# Side-chain changes in a minibinder against a Haloterrigena output domain protein

The target is a halobacterial output domain-containing protein from Haloterrigena.

Target sequence: MSRSQSSPITTEVVKEVAEQENVEPVELPPLYNAVDPASLEDLFDSSNSDVQVTFSYLEYQITVSDSGSIEVSLTQ

Starting binder sequence: SYSITVTLKKKYMMKVALLVVKEFKNVAINVDIWKDPYTGELMATSTFTGSKRDIRRLDRFLRREIPRVLNQ

The two are predicted to dock like this:
């Protein structure tokens, strides 16, 4: 199993960014200002195809995929 | 491979993408969400990639479904 249902991918995005910002996740702005977490989860849950979504959150460019992978890079 | 690229407001694109993934099994989807610097509106540009046959069917599907989504 490459991914278990331990937490939603949107929660993992916030955790990853909090680590890069050296803060606790609760200190970050809500993710829904960048992307609707429910819509994102619905898309991945419904997909039988490769799906990737890229969006900006703070100074970061975030790419998430239906495989559960998360890529975080600085927007410059 | 063949592709179709569409730009819509993010709220409509998320609905369209959901319809596509439910109808097509072999079409890859890349959604790029970006903010229009002039209006502040969140936009999405999606690229749908697949076989010639799948992309031809997708083109007809999108031409039918996008207007319906925009009218909701």
């Amino acid at each position: 199993m490459s991914r278990s249902q331990s937490s939603p991918i949107t929660t993992e995005v916030v955790k990853e960014v909090a680590e890069q910002e050296n803060v606790e996740p609760v200190e970050l702005p809500p993710l829904y200002n960048a992307v609707d977490p429910a819509s994102l989860e619905d898309l991945f849950d419904s997909s039988n195809s490769d799906v990737q979504v890229t969006f900006s959150y703070l100074e970061y460019q975030i790419t998430v995929s239906d495989s559960g992978s998360i890529e975080v890079s600085l927007t410059q | 491979s063949y592709s179709i690229t569409v730009t819509l407001k993010k709220k409509y694109m998320m609905k369209v993408a959901l319809l596509v993934v439910k109808e097509f099994k072999n079409v890859a989807i890349n959604v790029d969400i970006w903010k229009d610097p002039y209006t502040g509106e969140l936009m999405a540009t999606s690229t749908f990639t697949g076989s010639k046959r799948d992309i031809r069917r997708l083109d007809r599907f999108l031409r039918r479904e996008i207007p319906r989504v925009l009218n909701q």

All structures and outcomes are computed rather than measured, with differences in binding inferred from how a structure prediction model scores each variant's interface.

## Helix 1 and strand 2 of the binder

The first mutant changes M to E at position 14 and is computed to be strongly unfavorable. In the starting design, which remains the baseline, this helix 1 methionine rests against target S39. Glutamate keeps that contact and adds a hydrogen bond, but it also brings a negative charge close to target D36. Repulsion and the loss of a hydrophobic side chain probably outweigh the new bond.

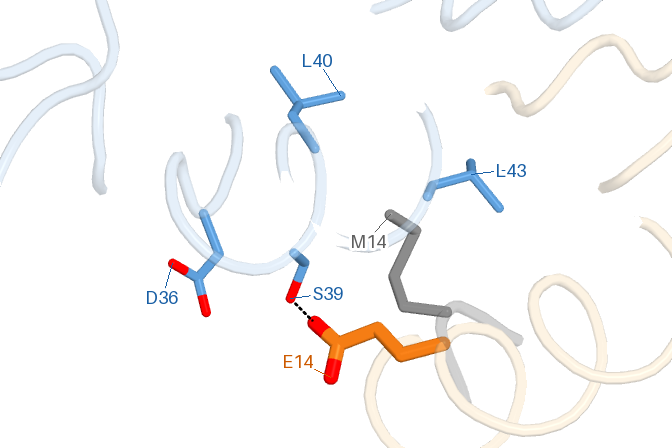
M to E at position 14, with the old side chain in gray, the new one in orange and target D36, S39, L40 and L43 in blue. Only one of the repeated predictions is pictured each time, with dashes for its possible hydrogen bonds; some don't hold up in repeat predictions, and the text doesn't count them.

Changing D to N at position 32 leaves the score essentially unchanged, and the baseline stands. This strand 2 aspartate only grazes target T54, and asparagine is similarly peripheral to target T54 and Q61. The charge here appears to matter little.

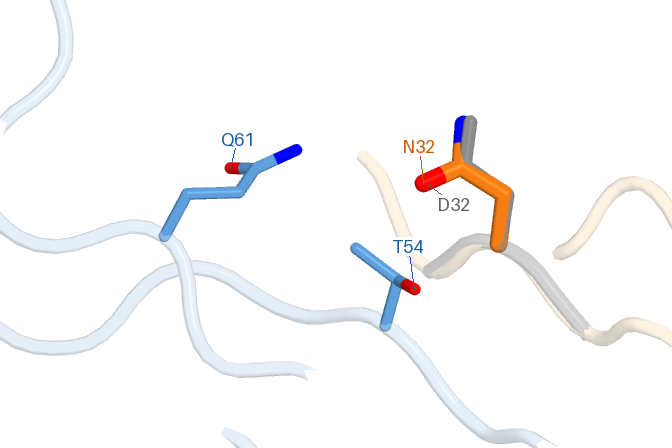
D to N at position 32, beside target T54 and Q61.

A mutant combining K to E at position 10, I to A at position 29 and D to S at position 32 is superior by the score and becomes the baseline. Where lysine only brushed the target, binder E10 forms a hydrogen bond to the backbone of target D36, despite their like charges. Binder A29 preserves the main-chain bonds to target D50 and Q52, and binder S32 stays marginal. Elsewhere, binder V21 gains contact with target V51 and binder L42 with target A34. The new hydrogen bond may contribute, but the three changes cannot be separated.

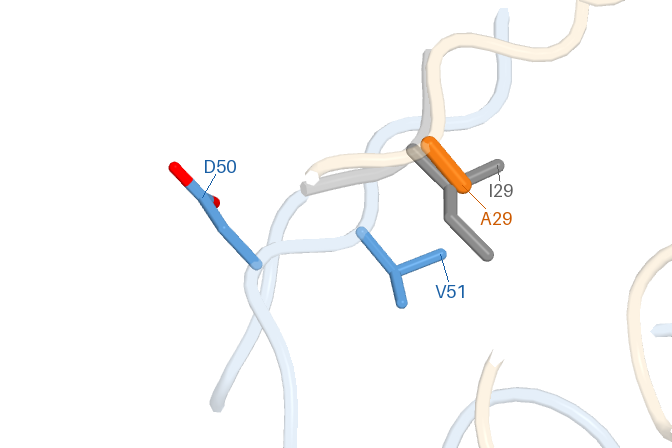
I to A at position 29, with target D50 and V51.

Together, V to I at position 27, A to Y at position 29 and I to L at position 33 are expected to hurt considerably, and none is kept. All three positions retain their backbone bonds, and the tyrosine adds contacts with target L43 and V51. However, binder A17 and V21 lose their respective contacts with those same residues, and binder E10 loses its hydrogen bond. One interpretation is that the large ring competes with helix 1 for the same surface.

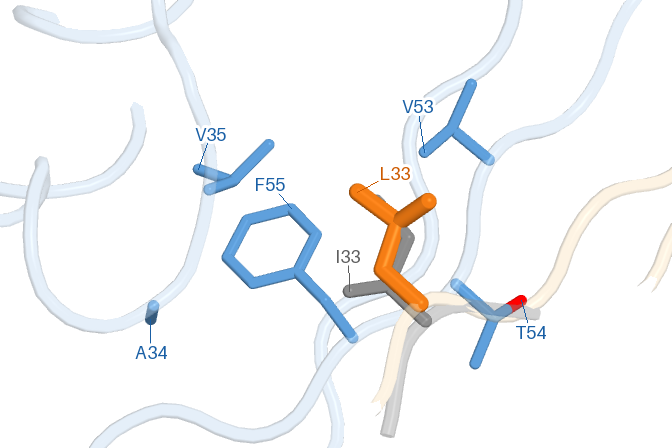
I to L at position 33, among target V35, V53 and F55.

On its own, A to G at position 29 is neutral by the score, so alanine stays. Glycine makes the same main-chain bonds to target D50 and Q52. Such pairing uses backbone amides and carbonyls, which may explain why the side chain is dispensable.

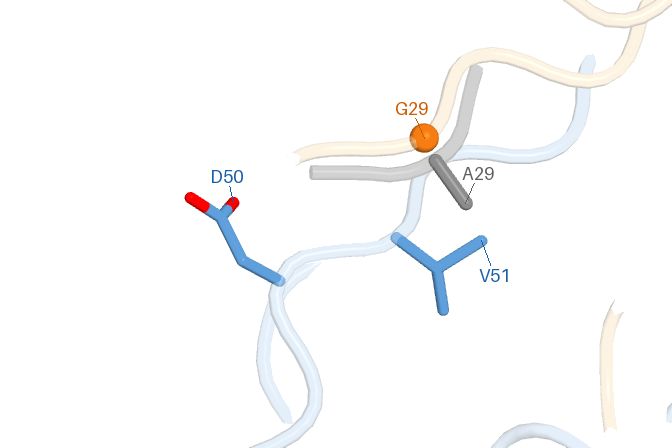
A to G at position 29, alongside target D50 and V51.

With V to T at position 21, K to Q at position 25 and I to N at position 33, the binder is much less likely to bind, by the model. Threonine resembles valine in shape but loses contact with target L43. Asparagine keeps the backbone bond to target T54 and the contact with F55, while giving up target V35 and V53. Binder position 25 remains peripheral. Placing polar groups against these hydrophobic residues is a plausible cause, and the baseline is retained.

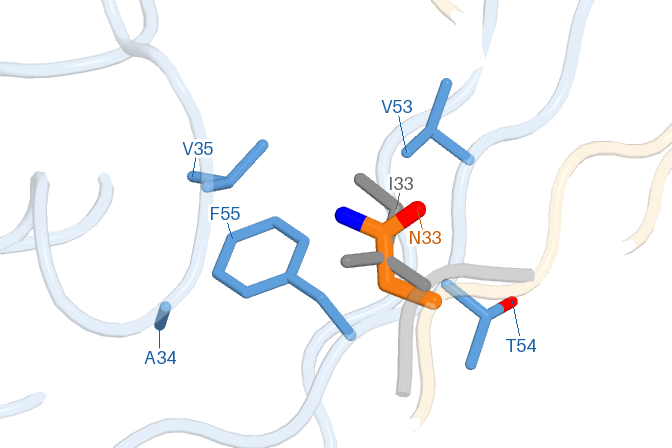
I to N at position 33, shown with target V35, V53, T54 and F55.

## The binder's loop, helix face and strands

The combination of E to N at position 10, V to Q at position 27 and A to Y at position 28 is far inferior by the score and is set aside. Asparagine loses the hydrogen bond to the backbone of target D36, and the backbone bond from binder position 27 shifts from target S49 to D50. Tyrosine keeps alanine's contact with target D50 and adds packing and a hydrogen bond with Q52. These additions apparently fail to offset the losses, which include the contact between binder A17 and target L43.

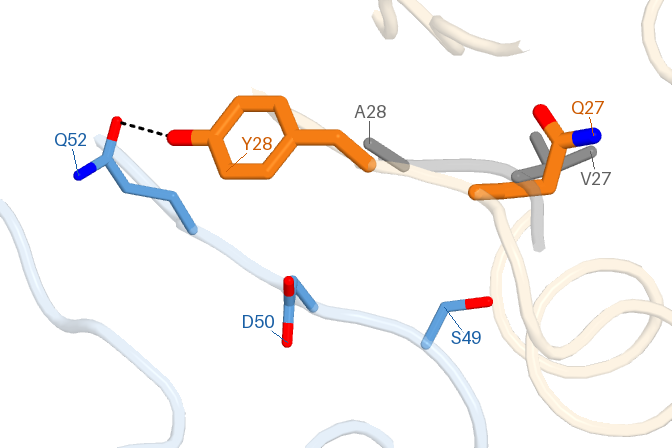
A to Y at position 28 and V to Q at position 27, near target S49, D50 and Q52.

Changing E to F at position 10, A to R at position 17 and F to L at position 24 is computed to be highly unfavorable, leaving the baseline in place. Binder F10 trades the bond to target D36 for contacts with S39 and L43. Arginine makes only glancing contact with target L43, where alanine sat snugly, and binder L24 has no stable partner. Binder M14 shifts its contacts, while V21 loses target L43 and V51, suggesting that the added bulk reseats helix 1.

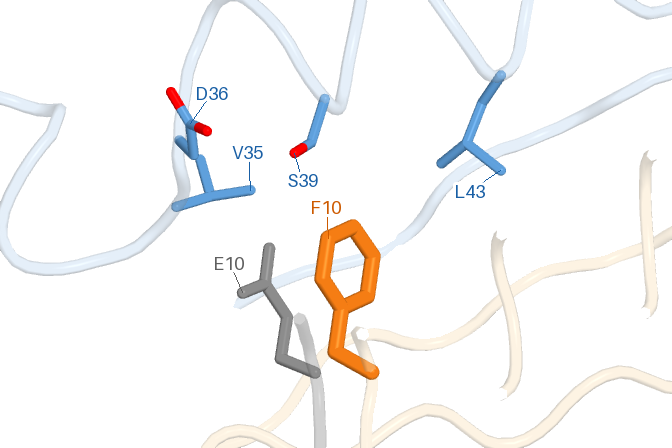
E to F at position 10, with target V35, D36, S39 and L43.

A mutant carrying L to M at position 18, K to R at position 25 and L to F at position 42 is inferior by the score and is not adopted. Methionine extends beyond target L43 to D42 and S46. On binder strand 3, phenylalanine reaches target N33 as well as A34, while the loop arginine stays at the margin. Both binder A17 and V21 lose target L43, so the wider footprint may come at the expense of close helix packing.

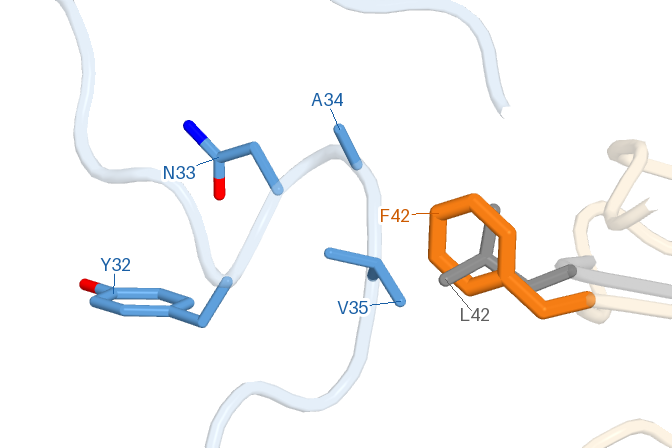
L to F at position 42, beside target Y32, N33, A34 and V35.

By the model, E to V at position 10, L to T at position 18 and L to I at position 42 make the binder less likely to bind, and the baseline holds. Valine cannot supply glutamate's side-chain hydrogen bond to target D36. Threonine only skims target L43, and isoleucine no longer rests on target A34. All three replacements branch near the backbone and may lack the reach of the residues they replace.

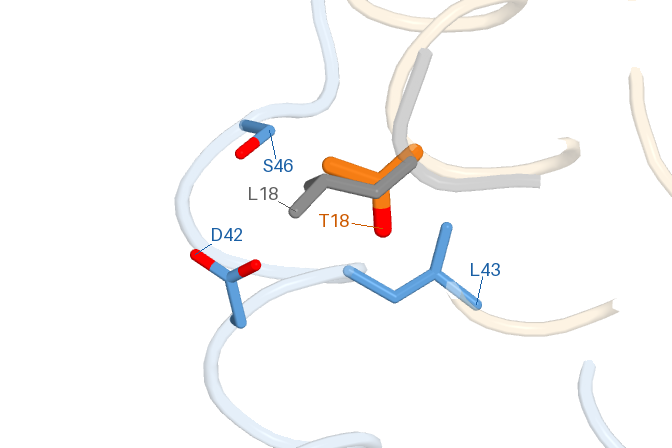
L to T at position 18, opposite target D42, L43 and S46.

Introducing N to Q at position 30, V to M at position 31 and I to M at position 33 is expected to hurt substantially, so these changes are dropped. Glutamine gains a hydrogen bond to target Q52, and strand pairing persists. Binder M33 retains isoleucine's partners, but M31 loses valine's contact with target V53, and several helix 1 contacts disappear. Valine and isoleucine generally suit strands well, and flexible methionines may provide a less well-defined packing surface.

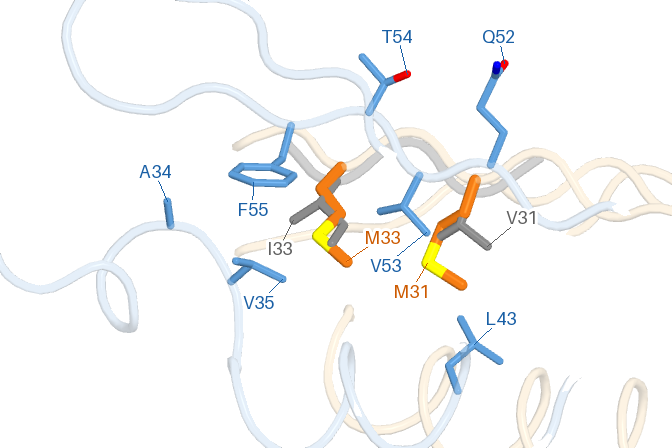
I to M at position 33 and V to M at position 31, with target V35, L43, V53 and F55.

The score is about the same after changing S to N at position 32, and serine is retained. Either residue scarcely meets target T54, although binder M14 picks up target L40 in the mutant. As with the earlier asparagine change, this position seems tolerant of small polar side chains.

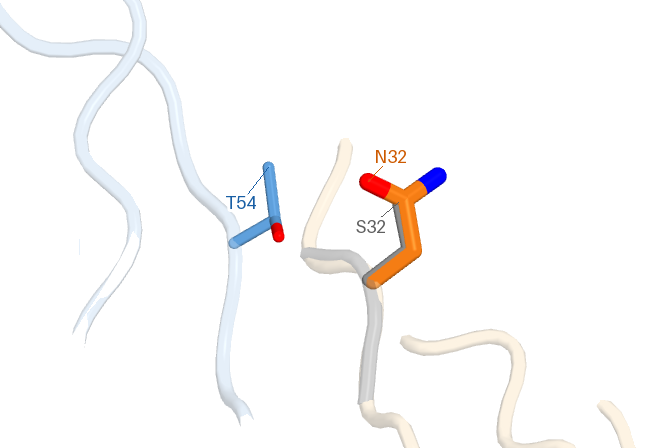
S to N at position 32, next to target T54.

## Contacts along the target helix

Combining E to V at position 10, L to F at position 18 and K to E at position 25 is computed to be unfavorable, and the baseline is unchanged. Valine again forfeits the bond to target D36. Phenylalanine lies against target S46 instead of L43, exchanging a hydrophobic partner for a polar one, and binder L42 loses target A34. Binder E25 gains contact with target N48 and a backbone bond to S49, apparently too little to compensate.

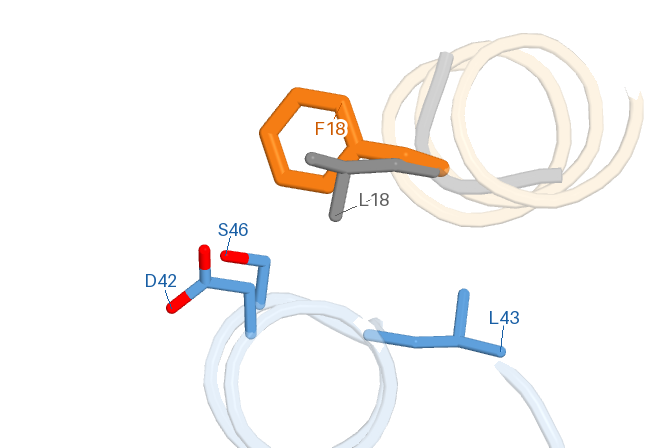
L to F at position 18, near target D42, L43 and S46.

The mutant with L to Y at position 18, V to R at position 27 and L to V at position 42 is markedly inferior by the score and is discarded. Like phenylalanine, tyrosine leaves target L43 for S46. Arginine preserves the backbone bond to target S49, while the shorter valine loses target A34. The lost hydrophobic contacts may contribute, though they do not clearly explain the size of the drop.

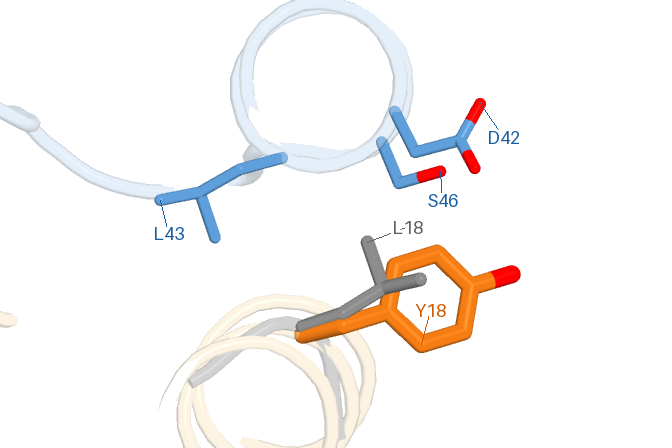
L to Y at position 18, with target D42, L43 and S46.

A single change, M to F at position 14, makes the binder more likely to bind, by the model, and is carried into the baseline. Methionine lay against target S39, whereas phenylalanine spans target V35, S39, L40 and L43. Binder E10 also settles against target V35 and D36. Binder I33 gives up target V35 and V53, and binder V21 gives up target V51, but the fit of a rigid aromatic ring to this largely hydrophobic patch appears to outweigh those losses.

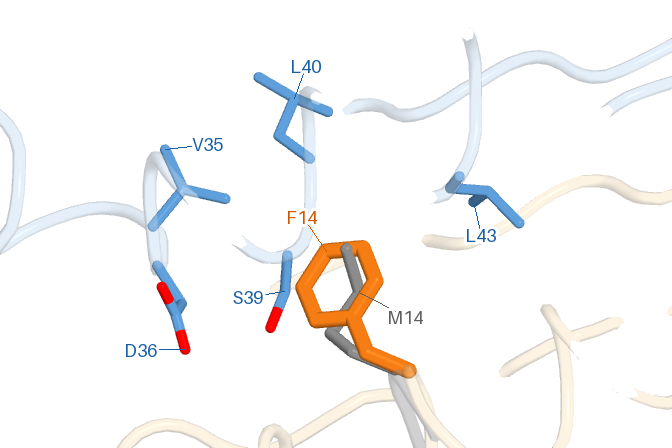
M to F at position 14, among target V35, D36, S39, L40 and L43.

## The target strand and adjoining loop

Against this baseline, V to M at position 21, I to V at position 33 and L to E at position 42 are expected to hurt and are not retained. Methionine leaves target L43 and S47 for S49 and V51, with a backbone bond to target N48. Valine preserves isoleucine's contacts, but glutamate loses target A34. Binder E10 and F14 also shed some packing, which suggests a disturbance along helix 1.

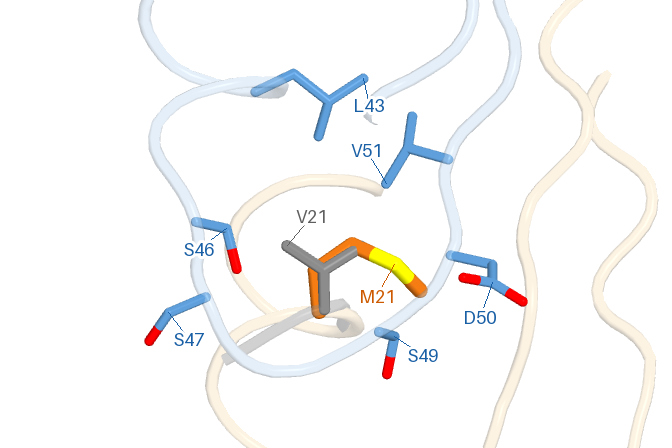
V to M at position 21, shown with target L43, S47, S49 and V51.

Changing F to Y at position 14, L to N at position 18 and I to R at position 33 is computed to be severely unfavorable, and the baseline stands. The model cannot place this binder reliably, so its new contacts are unknown. In the baseline, binder F14 covers the patch around target L40, binder I33 rests on target F55, and binder L18 makes only light contact. A hydroxyl and a charge may be poorly accommodated at the two hydrophobic sites.

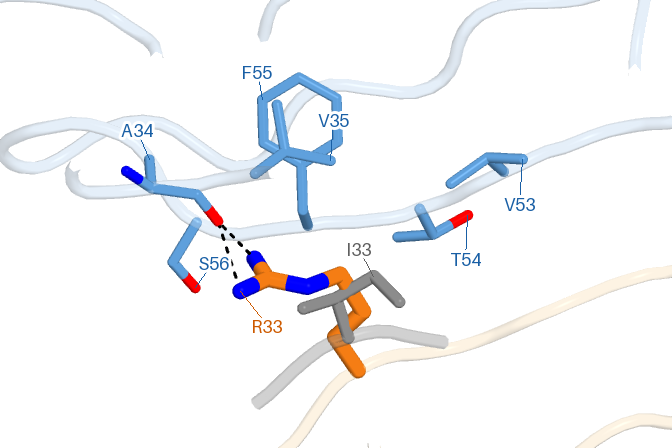
I to R at position 33, with target V35, V53, T54 and F55.

Changing A to Q at position 28 makes no appreciable difference to the score, and alanine is kept. Glutamine lies against target D50, which alanine hardly reaches, while binder K22 loses target S46. Extra contact at this polar edge seems to offer little net benefit.

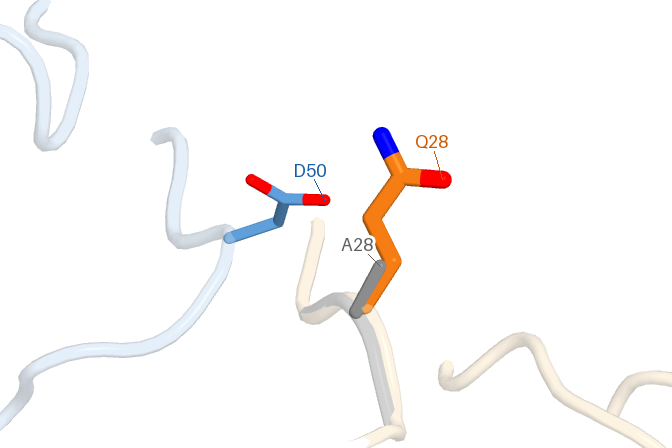
A to Q at position 28, beside target D50.

## The complete interface

The best design carries K to E at position 10, M to F at position 14, I to A at position 29 and D to S at position 32. It is far superior to the start by the score, and its interface is predicted with confidence.

Final binder sequence: SYSITVTLKEKYMFKVALLVVKEFKNVAANVSIWKDPYTGELMATSTFTGSKRDIRRLDRFLRREIPRVLNQ

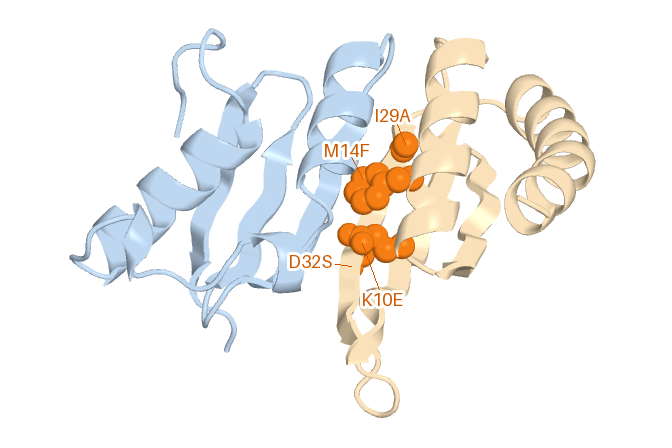
The final complex, with the target in pale blue, the binder in pale orange and side chains that differ from the start as orange spheres.

The predictions favor a binder that pairs one strand with the target and lays a hydrophobic helix face beside it. Binder positions 29, 31 and 33 make main-chain bonds to target D50, Q52 and T54, extended by a backbone bond from binder V27 to target S49. Alanine or glycine suffices at position 29, while branched V31 and I33 supply packing against target V53 and F55. Binder position 32 tolerates small polar residues, and position 28 accepts alanine or glutamine.

On the binder helix, the clearest preference is for phenylalanine at position 14, the only change computed to help in isolation. The favored design also has compact A17 and V21 against target L43, binder E10 bonded to the backbone of target D36, and leucines at binder positions 18 and 42, although support for these comes from combined changes.

The predictions argue directly against glutamate at binder position 14. Less directly, they disfavor polar residues at positions 21 and 33, bulky ones at 17 and 29, aromatic ones at 18, and added contacts that cost the binder helix its packing on target L43.